# Nanobody substitutions at a helical surface of FliS

The target is FliS from Betaproteobacteria, a flagellar secretion chaperone that holds flagellin before its export.

Target sequence: MNMTAAIKAYSNVAIESKTHSSDPHKLILMLYQGALLSIASAKNQMMRNEIAAKGKSISQAIAIINEGLKASLDMKVGAPLVQNLSDLYDYMCQRLLVANMKNDTAILDEVSTLLIDLRGAWEGIRPIEARPQTNSPQQPAAKMPLVYGRM

The site combines largely nonpolar helical surfaces of FliS, around I28, L81 and W122, with loop residues L73–D74 and I125–I128. The binder is a nanobody, numbered sequentially along its chain rather than by an antibody convention.

Starting design: EVQLVESGGGLVQPGGSLRLSCAASGRSIRHFYMAWYRQAPGKGRELVAGILTERLTDYADSVKGRFTISRDNAKNTLYLQMNSLRPEDTAVYYCVATGNLGFLIKGSGAPPIEYWGQGTLVTVSS

Structure prediction before any mutation:
């Protein structure tokens, strides 16, 4: 588990420090940006017939989506949203594999559009007002319906 | 702060249709996870439908194929189109906006921040 992190800590402490941000929301946004950049690189390389580089860029995008974005999801939340999001990430990875096999830039554009749309949903949280205000005047804040079914 | 006001509830016969609206003010709902919950008499609240993006919607099994969640970001309004209504759909329907998606991330520990409307009553009866 820690062998790769230990090697990076020994060799590239500054990179490891950036990835250890205590703000998980910021880490998710960085992963979206990384995946989008990898797909953009793959598209350029595909158009220039740089086959080896294109394959590497697509593999990097898949790794970011699967090992970063999908792996970060708390499947214990028990909400249909989290499973649907996990399935959409799987779809993206499958589409990227097809794009790689067929050299199809339209599929790369499809996946980029999905990622941009989703990134917007995560960014929409950022301008939270500094002052908490009463936000449930007659009702306590309710959790997702499945959360209450636990303890 | 987000304020949510539901409307469009009422009395309808089985097989009928209603369209619920949830007008939001205070902040744009563009990137909130928006949902409809309902509470039937004597029962707990249950998720009816949710929407994060146009491609990420979810529905309770009991309403799939009959209900459609949507939103109009320009009007800052969430909708629930309810078709083929049944007596078991009788409930108070609540609009909910969730502004902190951090609860979906492993190890975040942050509870969701939810804003609830006052509810609108839907009665399905002959």
């Amino acid at each position: 588990m820690n062998m790769t992190a230990a090697i990076k800590a020994y060799s590239n402490v500054a990179i490891e420090s950036k990835t250890h941000s205590s703000d998980p929301h910021k880490l998710i946004l960085m992963l979206y940006q990384g995946a989008l950049l990898s797909i953009a690189s793959a598209k350029n390389q595909m158009m220039r017939n740089e086959i080896a580089a294109k394959g590497k860029s697509i593999s990097q995008a898949i790794a970011i989506i699967n090992e970063g974005l999908k792996a970060s999801l708390d499947m214990k939340v028990g909400a249909p949203l989290v499973q649907n999001l996990s399935d959409l990430y799987d779809y993206m990875c499958q589409r990227l594999l097809v794009a790689n096999m067929k050299n199809d830039t339209a599929i790369l554009d499809e996946v980029s559009t999905l990622l941009i749309d989703l990134r917007g949903a995560w960014e929409g949280i950022r301008p939270i007002e500094a002052r908490p205000q009463t936000n449930s005047p007659q009702q306590p804040a309710a959790k997702m319906p499945l959360v209450y079914g636990r303890m | 702060e987000v304020q949510l006001v539901e409307s469009g509830g009422g009395l309808v016969q089985p097989g009928g249709s209603l369209r619920l609206s949830c007008a939001a003010s205070g902040r744009s709902i563009r990137h909130f996870y928006m949902a409809w919950y309902r509470q039937a008499p004597g029962k707990g609240r249950e998720l009816v439908a949710g929407i994060l993006t146009e491609r990420l919607t979810d529905y309770a099994d009991s309403v799939k194929g009959r209900f459609t969640i949507s939103r109009d970001n320009a009007k800052n309004t969430l909708y629930l189109q309810m078709n083929s209504l049944r007596p078991e759909d009788t409930a108070v329907y609540y609009c909910v906006a969730t502004g902190n998606l951090g609860f979906l991330i492993k190890g975040s520990g942050a509870p969701p921040i939810e804003y609830w409307g006052q509810g609108t009553l839907v009665t399905v009866s002959s």

At the outset, the binder's CDR1 lies along target G120–I128, its CDR2 spans the helices bearing target L85 and D117, and its CDR3 pairs with the backbone of target S72 and D74 while covering W122. All structures and binding effects described here are inferred by computation, and none has been measured.

## CDR1 and the nonpolar stretch of CDR3

Round 1 combines H31→G in CDR1 with L104→F in CDR3, and scores far below the starting design. Binder H31 originally hydrogen-bonds to the target's G120 backbone, while L104 rests against target L81 and W122. The variant cannot be placed reliably, so its contacts are unknown. Losing the histidine, accommodating a rigid ring, or both could be responsible.

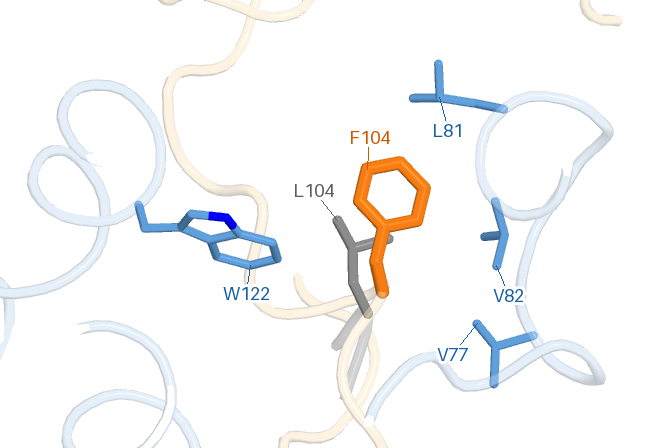
L104→F beside target V77, L81, V82 and W122, with the old side chain gray, the new one orange and target residues blue. These views use one predicted model apiece and draw its polar contacts as dashes; only those that persist from model to model count as bonds in the text.

With R27→Y in CDR1 and I105→Y in CDR3, round 2 also comes out far behind in the prediction. Binder R27 starts against target P127 and I128, and I105 against target P24, I28 and W122. Tyrosine may be too bulky for the latter patch, but no dependable structure emerges to check this.

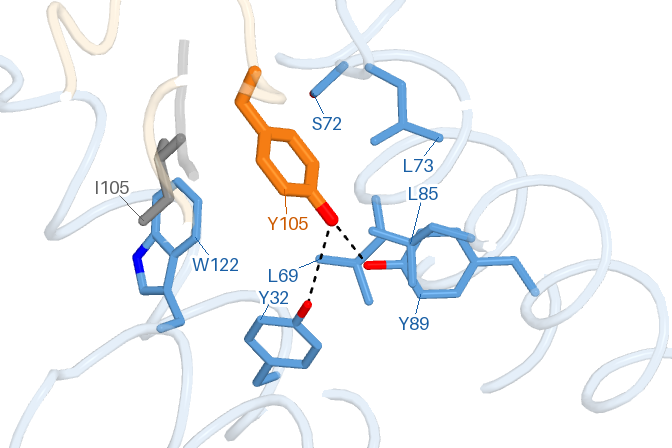
I105→Y with target Y32, L69, S72, L73, L85, Y89 and W122.

## CDR2 against the helices

Round 3 makes L52→V in CDR2, and predicted binding is stronger. The shorter side chain trades target A121 for L81. As the binder resettles, its L56 reaches target L81, its L104 meets target V82, and its G99 forms a backbone hydrogen bond with target I125. The benefit may come from this wider adjustment. The variant becomes the current lead.

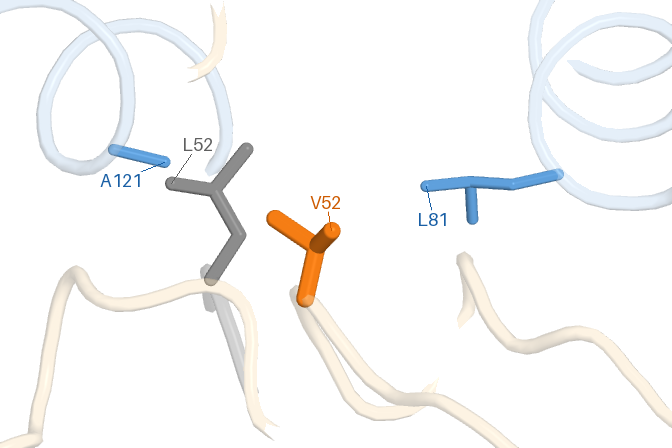
L52→V near target L81 and A121.

T57→P, the CDR2 substitution of round 4, is predicted to destabilize the complex severely. The backbone hydrogen bond to target N84 survives, but the binder moves: its H31 leaves target G120 and A121 for G124, and its R55 loses target L88. Proline restricts backbone geometry, which could explain effects so far from the substitution.

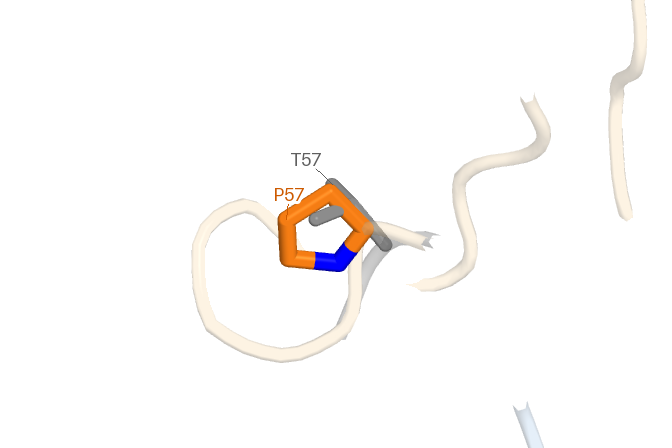
T57→P, with the old binder overlaid on the new pose and no target residue near enough to draw.

## CDR3 and CDR2 around target L81 and W122

Round 5 pairs L101→F with I105→N in CDR3 and scores far below the current lead. In the lead, both binder residues touch target W122, with L101 also on target A121 and I105 on target I28. The variant has no trustworthy placement. A polar amide plausibly suits this greasy patch poorly, although crowding by phenylalanine could also contribute.

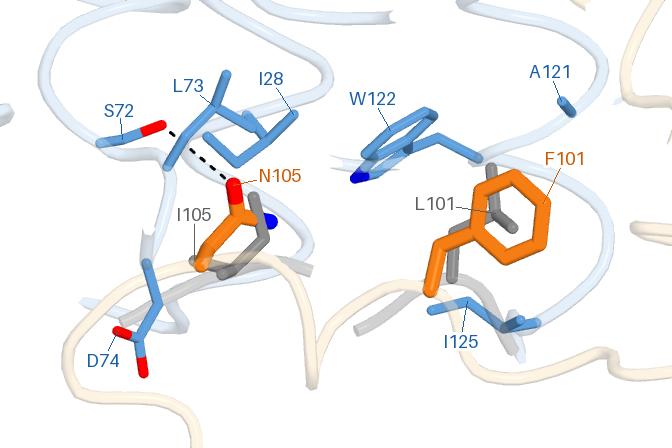
I105→N and L101→F amid target I28, S72, L73, D74, A121, W122 and I125.

In round 6, CDR3 receives L104→V and P111→I, and predicted binding is much weaker. Valine keeps the backbone bond to target D74 and contact with V82 and W122, but exchanges L81 for L73 as the binder shifts. Binder position 111 has no persistent contact in either form. Reduced side-chain volume or a loop loosened by losing proline might be the cause.

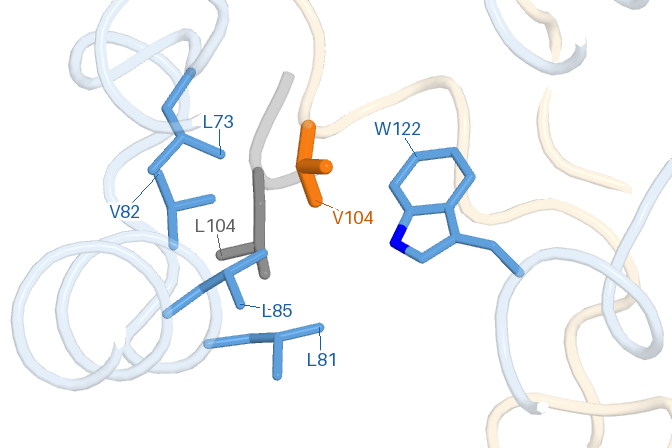
L104→V among target L73, L81, V82, L85 and W122.

Round 7 introduces T53→I and D58→N in CDR2 and comes out ahead in the prediction. Isoleucine retains target D117 and adds L118, a natural partner for a nonpolar side chain. Asparagine stays against target P80 and L81, though without aspartate's hydrogen bond to the L81 backbone. Added packing may outweigh that loss, but neither substitution is tested alone. Both join V52 in the current lead.

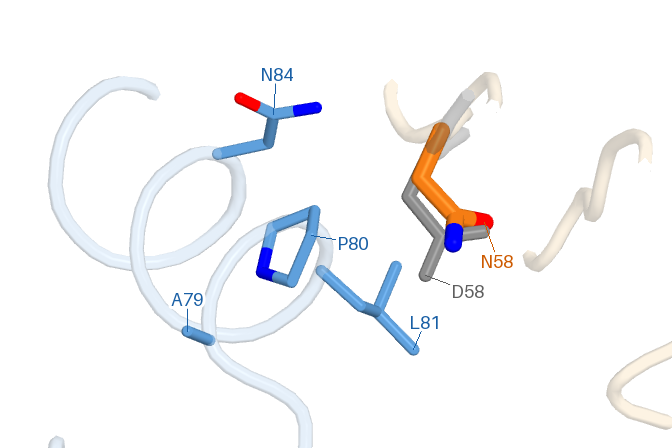
D58→N beside target A79, P80, L81 and N84.

The CDR3 pair N100→V and L104→Y, in round 8, is far inferior by the score. Binder position 100 loses its contact with target I125. Tyrosine preserves the backbone bond to target D74 and adds V77 to L81 and V82, while the binder changes position. Touching more of the target locally evidently need not improve the overall fit.

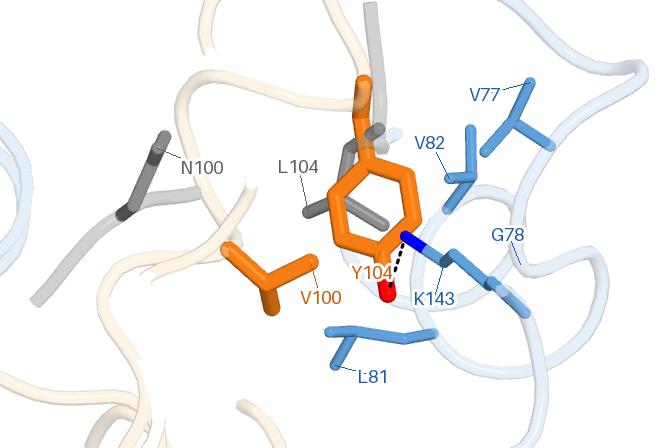
L104→Y and N100→V with target V77, G78, L81, V82 and K143, the old binder overlaid on the new pose.

Round 9 tries V52→Y in CDR2 with L101→I in CDR3, and falls far behind in the prediction. The lead sets V52 against target L81 and L101 against target W122, whereas the variant's arrangement is uncertain. Tyrosine may overfill the space by the helices, or isoleucine's earlier branch may fit the tryptophan less well.

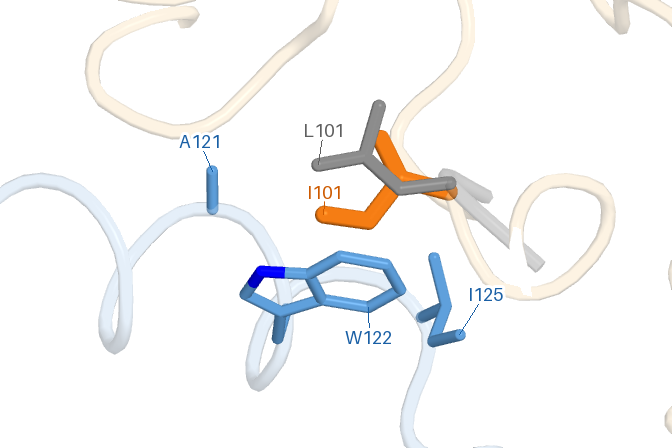
L101→I near target A121, W122 and I125, the variant overlaid on the earlier design's pose.

V52→L in CDR2 and P111→K in CDR3 make up round 10, and together they are predicted to stabilize the complex. The restored leucine now bridges target L81 and A121, while lysine finds no lasting partner. Binder R27 and H31 gain hydrogen bonds to the backbones of target R126 and G124, respectively. Since valine scored above leucine in round 3, either the preference depends on neighboring residues or K111 helps indirectly. The current lead now carries L52, I53, N58 and K111.

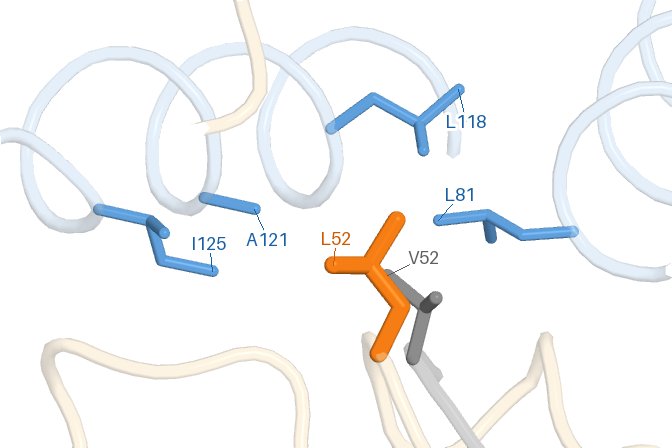
V52→L with target L81, L118, A121 and I125.

## CDR3 beside target S72 and P24

Round 11 makes R30→M in CDR1 and K106→R in CDR3, leaving predicted binding about the same. Binder position 30 only grazes target I125 either way. Arginine keeps lysine's charge and its hydrogen bonds to the backbone of target A71 and S72, which may explain the tolerance despite lost packing on L73. Neither substitution is kept.

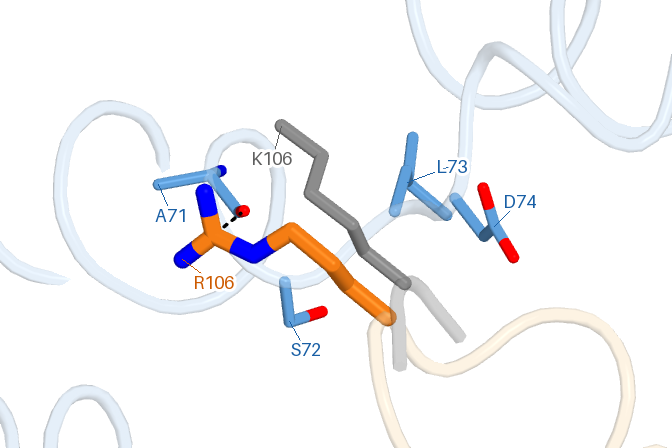
K106→R along target A71, S72, L73 and D74.

S108→Q in CDR3, tested alone in round 12, scores below the current lead. Serine scarcely reaches target P24, whereas glutamine lies against it. The added contact does not explain the decline, though partly shielding a polar amide from water could carry a cost.

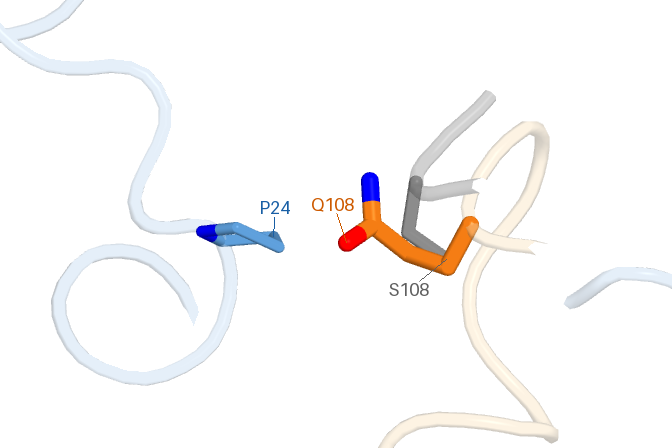
S108→Q next to target P24.

For Y33→S in CDR1 with I105→V in CDR3, round 13 predicts much weaker binding. Serine nearly abandons tyrosine's contact with target L81, while valine still meets target P24, I28 and W122. The binder also shifts, losing its hydrogen bonds to target G124 and R126. The missing aromatic ring is a plausible cause, but the smaller valine cannot be cleared.

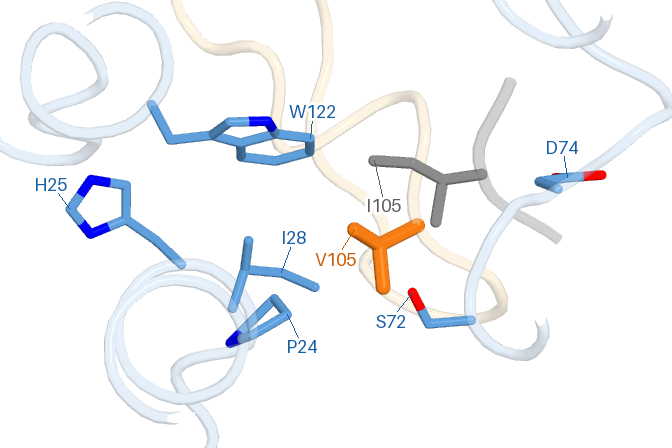
I105→V among target P24, H25, I28, S72, D74 and W122.

## CDR contacts from target L81 to the loop after G124

Round 14 places H31→L in CDR1 and is roughly level by the score. Leucine rests on target G124 instead of hydrogen-bonding to it, and binder R27 loses its bond to target R126. Nonpolar contact may compensate for these losses. The current lead keeps histidine.

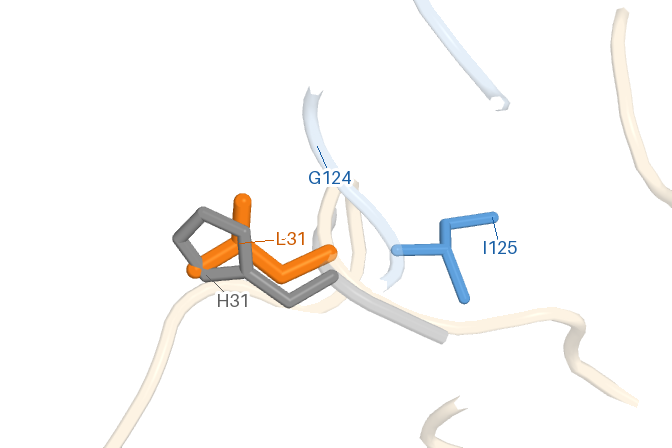
H31→L beside target G124 and I125.

Round 15 combines L52→V in CDR2 with L104→H in CDR3 and is predicted to destabilize the complex greatly. Valine gives up target A121, and histidine leaves target L81 to sit among L73, V82 and W122, retaining the D74 backbone bond. CDR1 loses its hydrogen bonds to target G124 and R126. Given valine's earlier showing, a polar ring in nonpolar surroundings is the likelier problem, although it is not isolated.

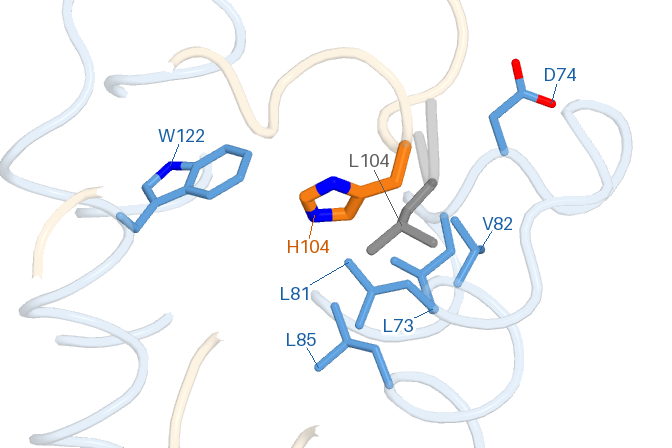
L104→H among target L73, D74, L81, V82, L85 and W122.

In round 16, the CDR1 substitutions R27→E and H31→N come out behind in the prediction. Glutamate forms a salt bridge with target R131 in place of arginine's contacts with R126 and I128. Asparagine merely brushes the target, losing the G124 hydrogen bond, and binder N100 leaves target P127. The new charge pair apparently cannot repay the looser fit along this loop.

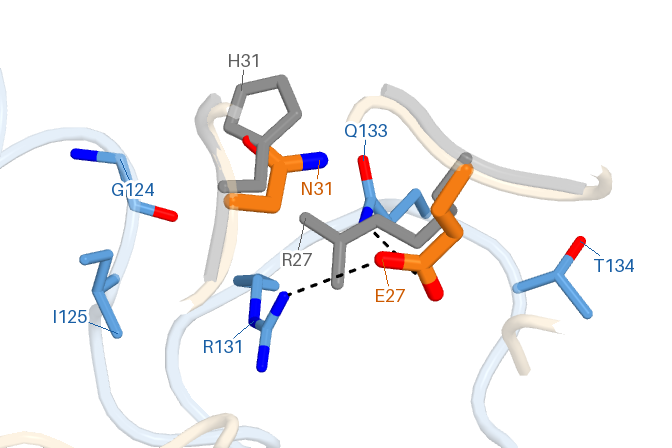
R27→E and H31→N with target G124, I125, R131, Q133 and T134, the old binder overlaid on the new pose.

Round 17, G99→D in CDR3, is inferior by the score. Glycine lightly touches target I125–P127, while aspartate makes no consistent contact. Binder R27 also loses target R126 and I128, and binder N100 loses target P127. Glycine's small size and flexibility may let the two loops approach each other.

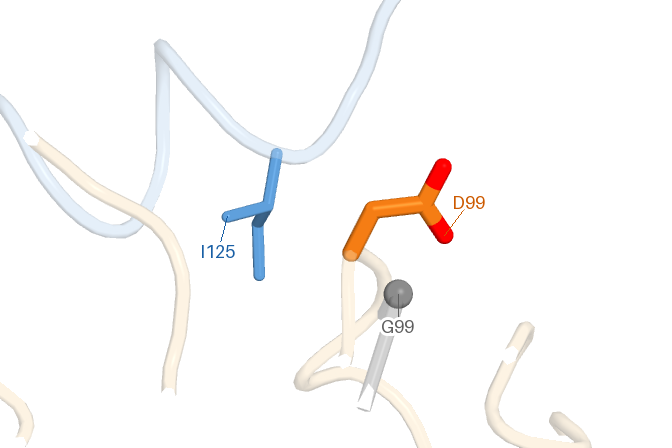
G99→D near target I125.

With L104→I in CDR3, round 18 leaves predicted binding essentially unchanged. Isoleucine keeps target W122 and the D74 backbone bond, replacing L81 with L73 and V82. Valine and histidine reach those same partners in much poorer paired variants, suggesting that volume and nonpolar character may matter more than the particular neighbors. The current lead retains leucine.

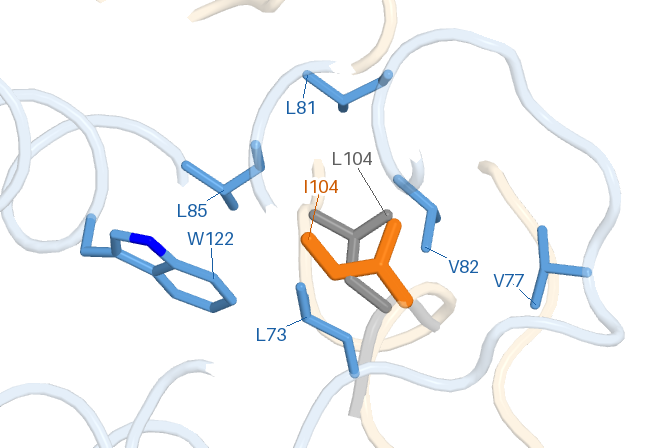
L104→I among target L73, V77, L81, V82, L85 and W122.

## The interface as a whole

The best design is the one from round 10, which scores far above the start. It differs by T53→I, D58→N and P111→K, with position 52 back at leucine.

Final design: EVQLVESGGGLVQPGGSLRLSCAASGRSIRHFYMAWYRQAPGKGRELVAGILIERLTNYADSVKGRFTISRDNAKNTLYLQMNSLRPEDTAVYYCVATGNLGFLIKGSGAKPIEYWGQGTLVTVSS

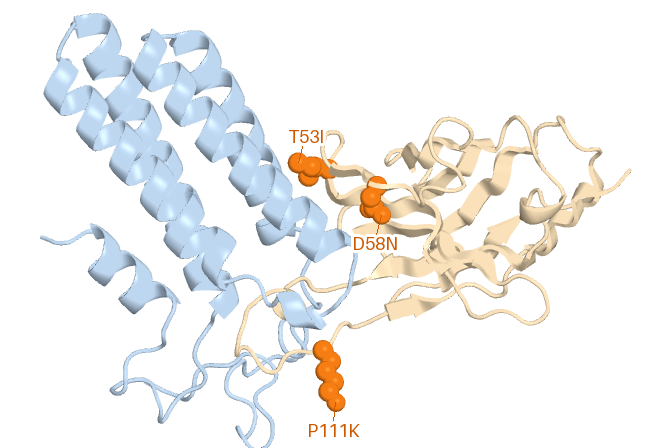
The final complex, with FliS pale blue, the binder pale orange and side chains that differ from the start as orange spheres.

The predictions favor a binder whose CDR3 lays aliphatic side chains at 101, 104 and 105 around target W122, with leucine or isoleucine at 104. Backbone pairing from binder 104 and 106 to target D74 and S72 accompanies this packing, and either lysine or arginine serves at 106. Across the helices, the favored binder has Y33 and a modest aliphatic residue at 52 against target L81, L56 against target L85 and L88, and I53, introduced together with N58, reaching target L118. Binder R27 and G99 appear to suit the target's I125–I128 loop, while binder positions 30 and 31 tolerate methionine and leucine, respectively.

The clearest things to avoid in the binder are proline at 57, aspartate at 99 and glutamine at 108. On the less certain evidence of paired substitutions, the predictions also disfavor aromatic, polar or smaller residues at 104 and 105, tyrosine at 52, and removal of the ring at 33.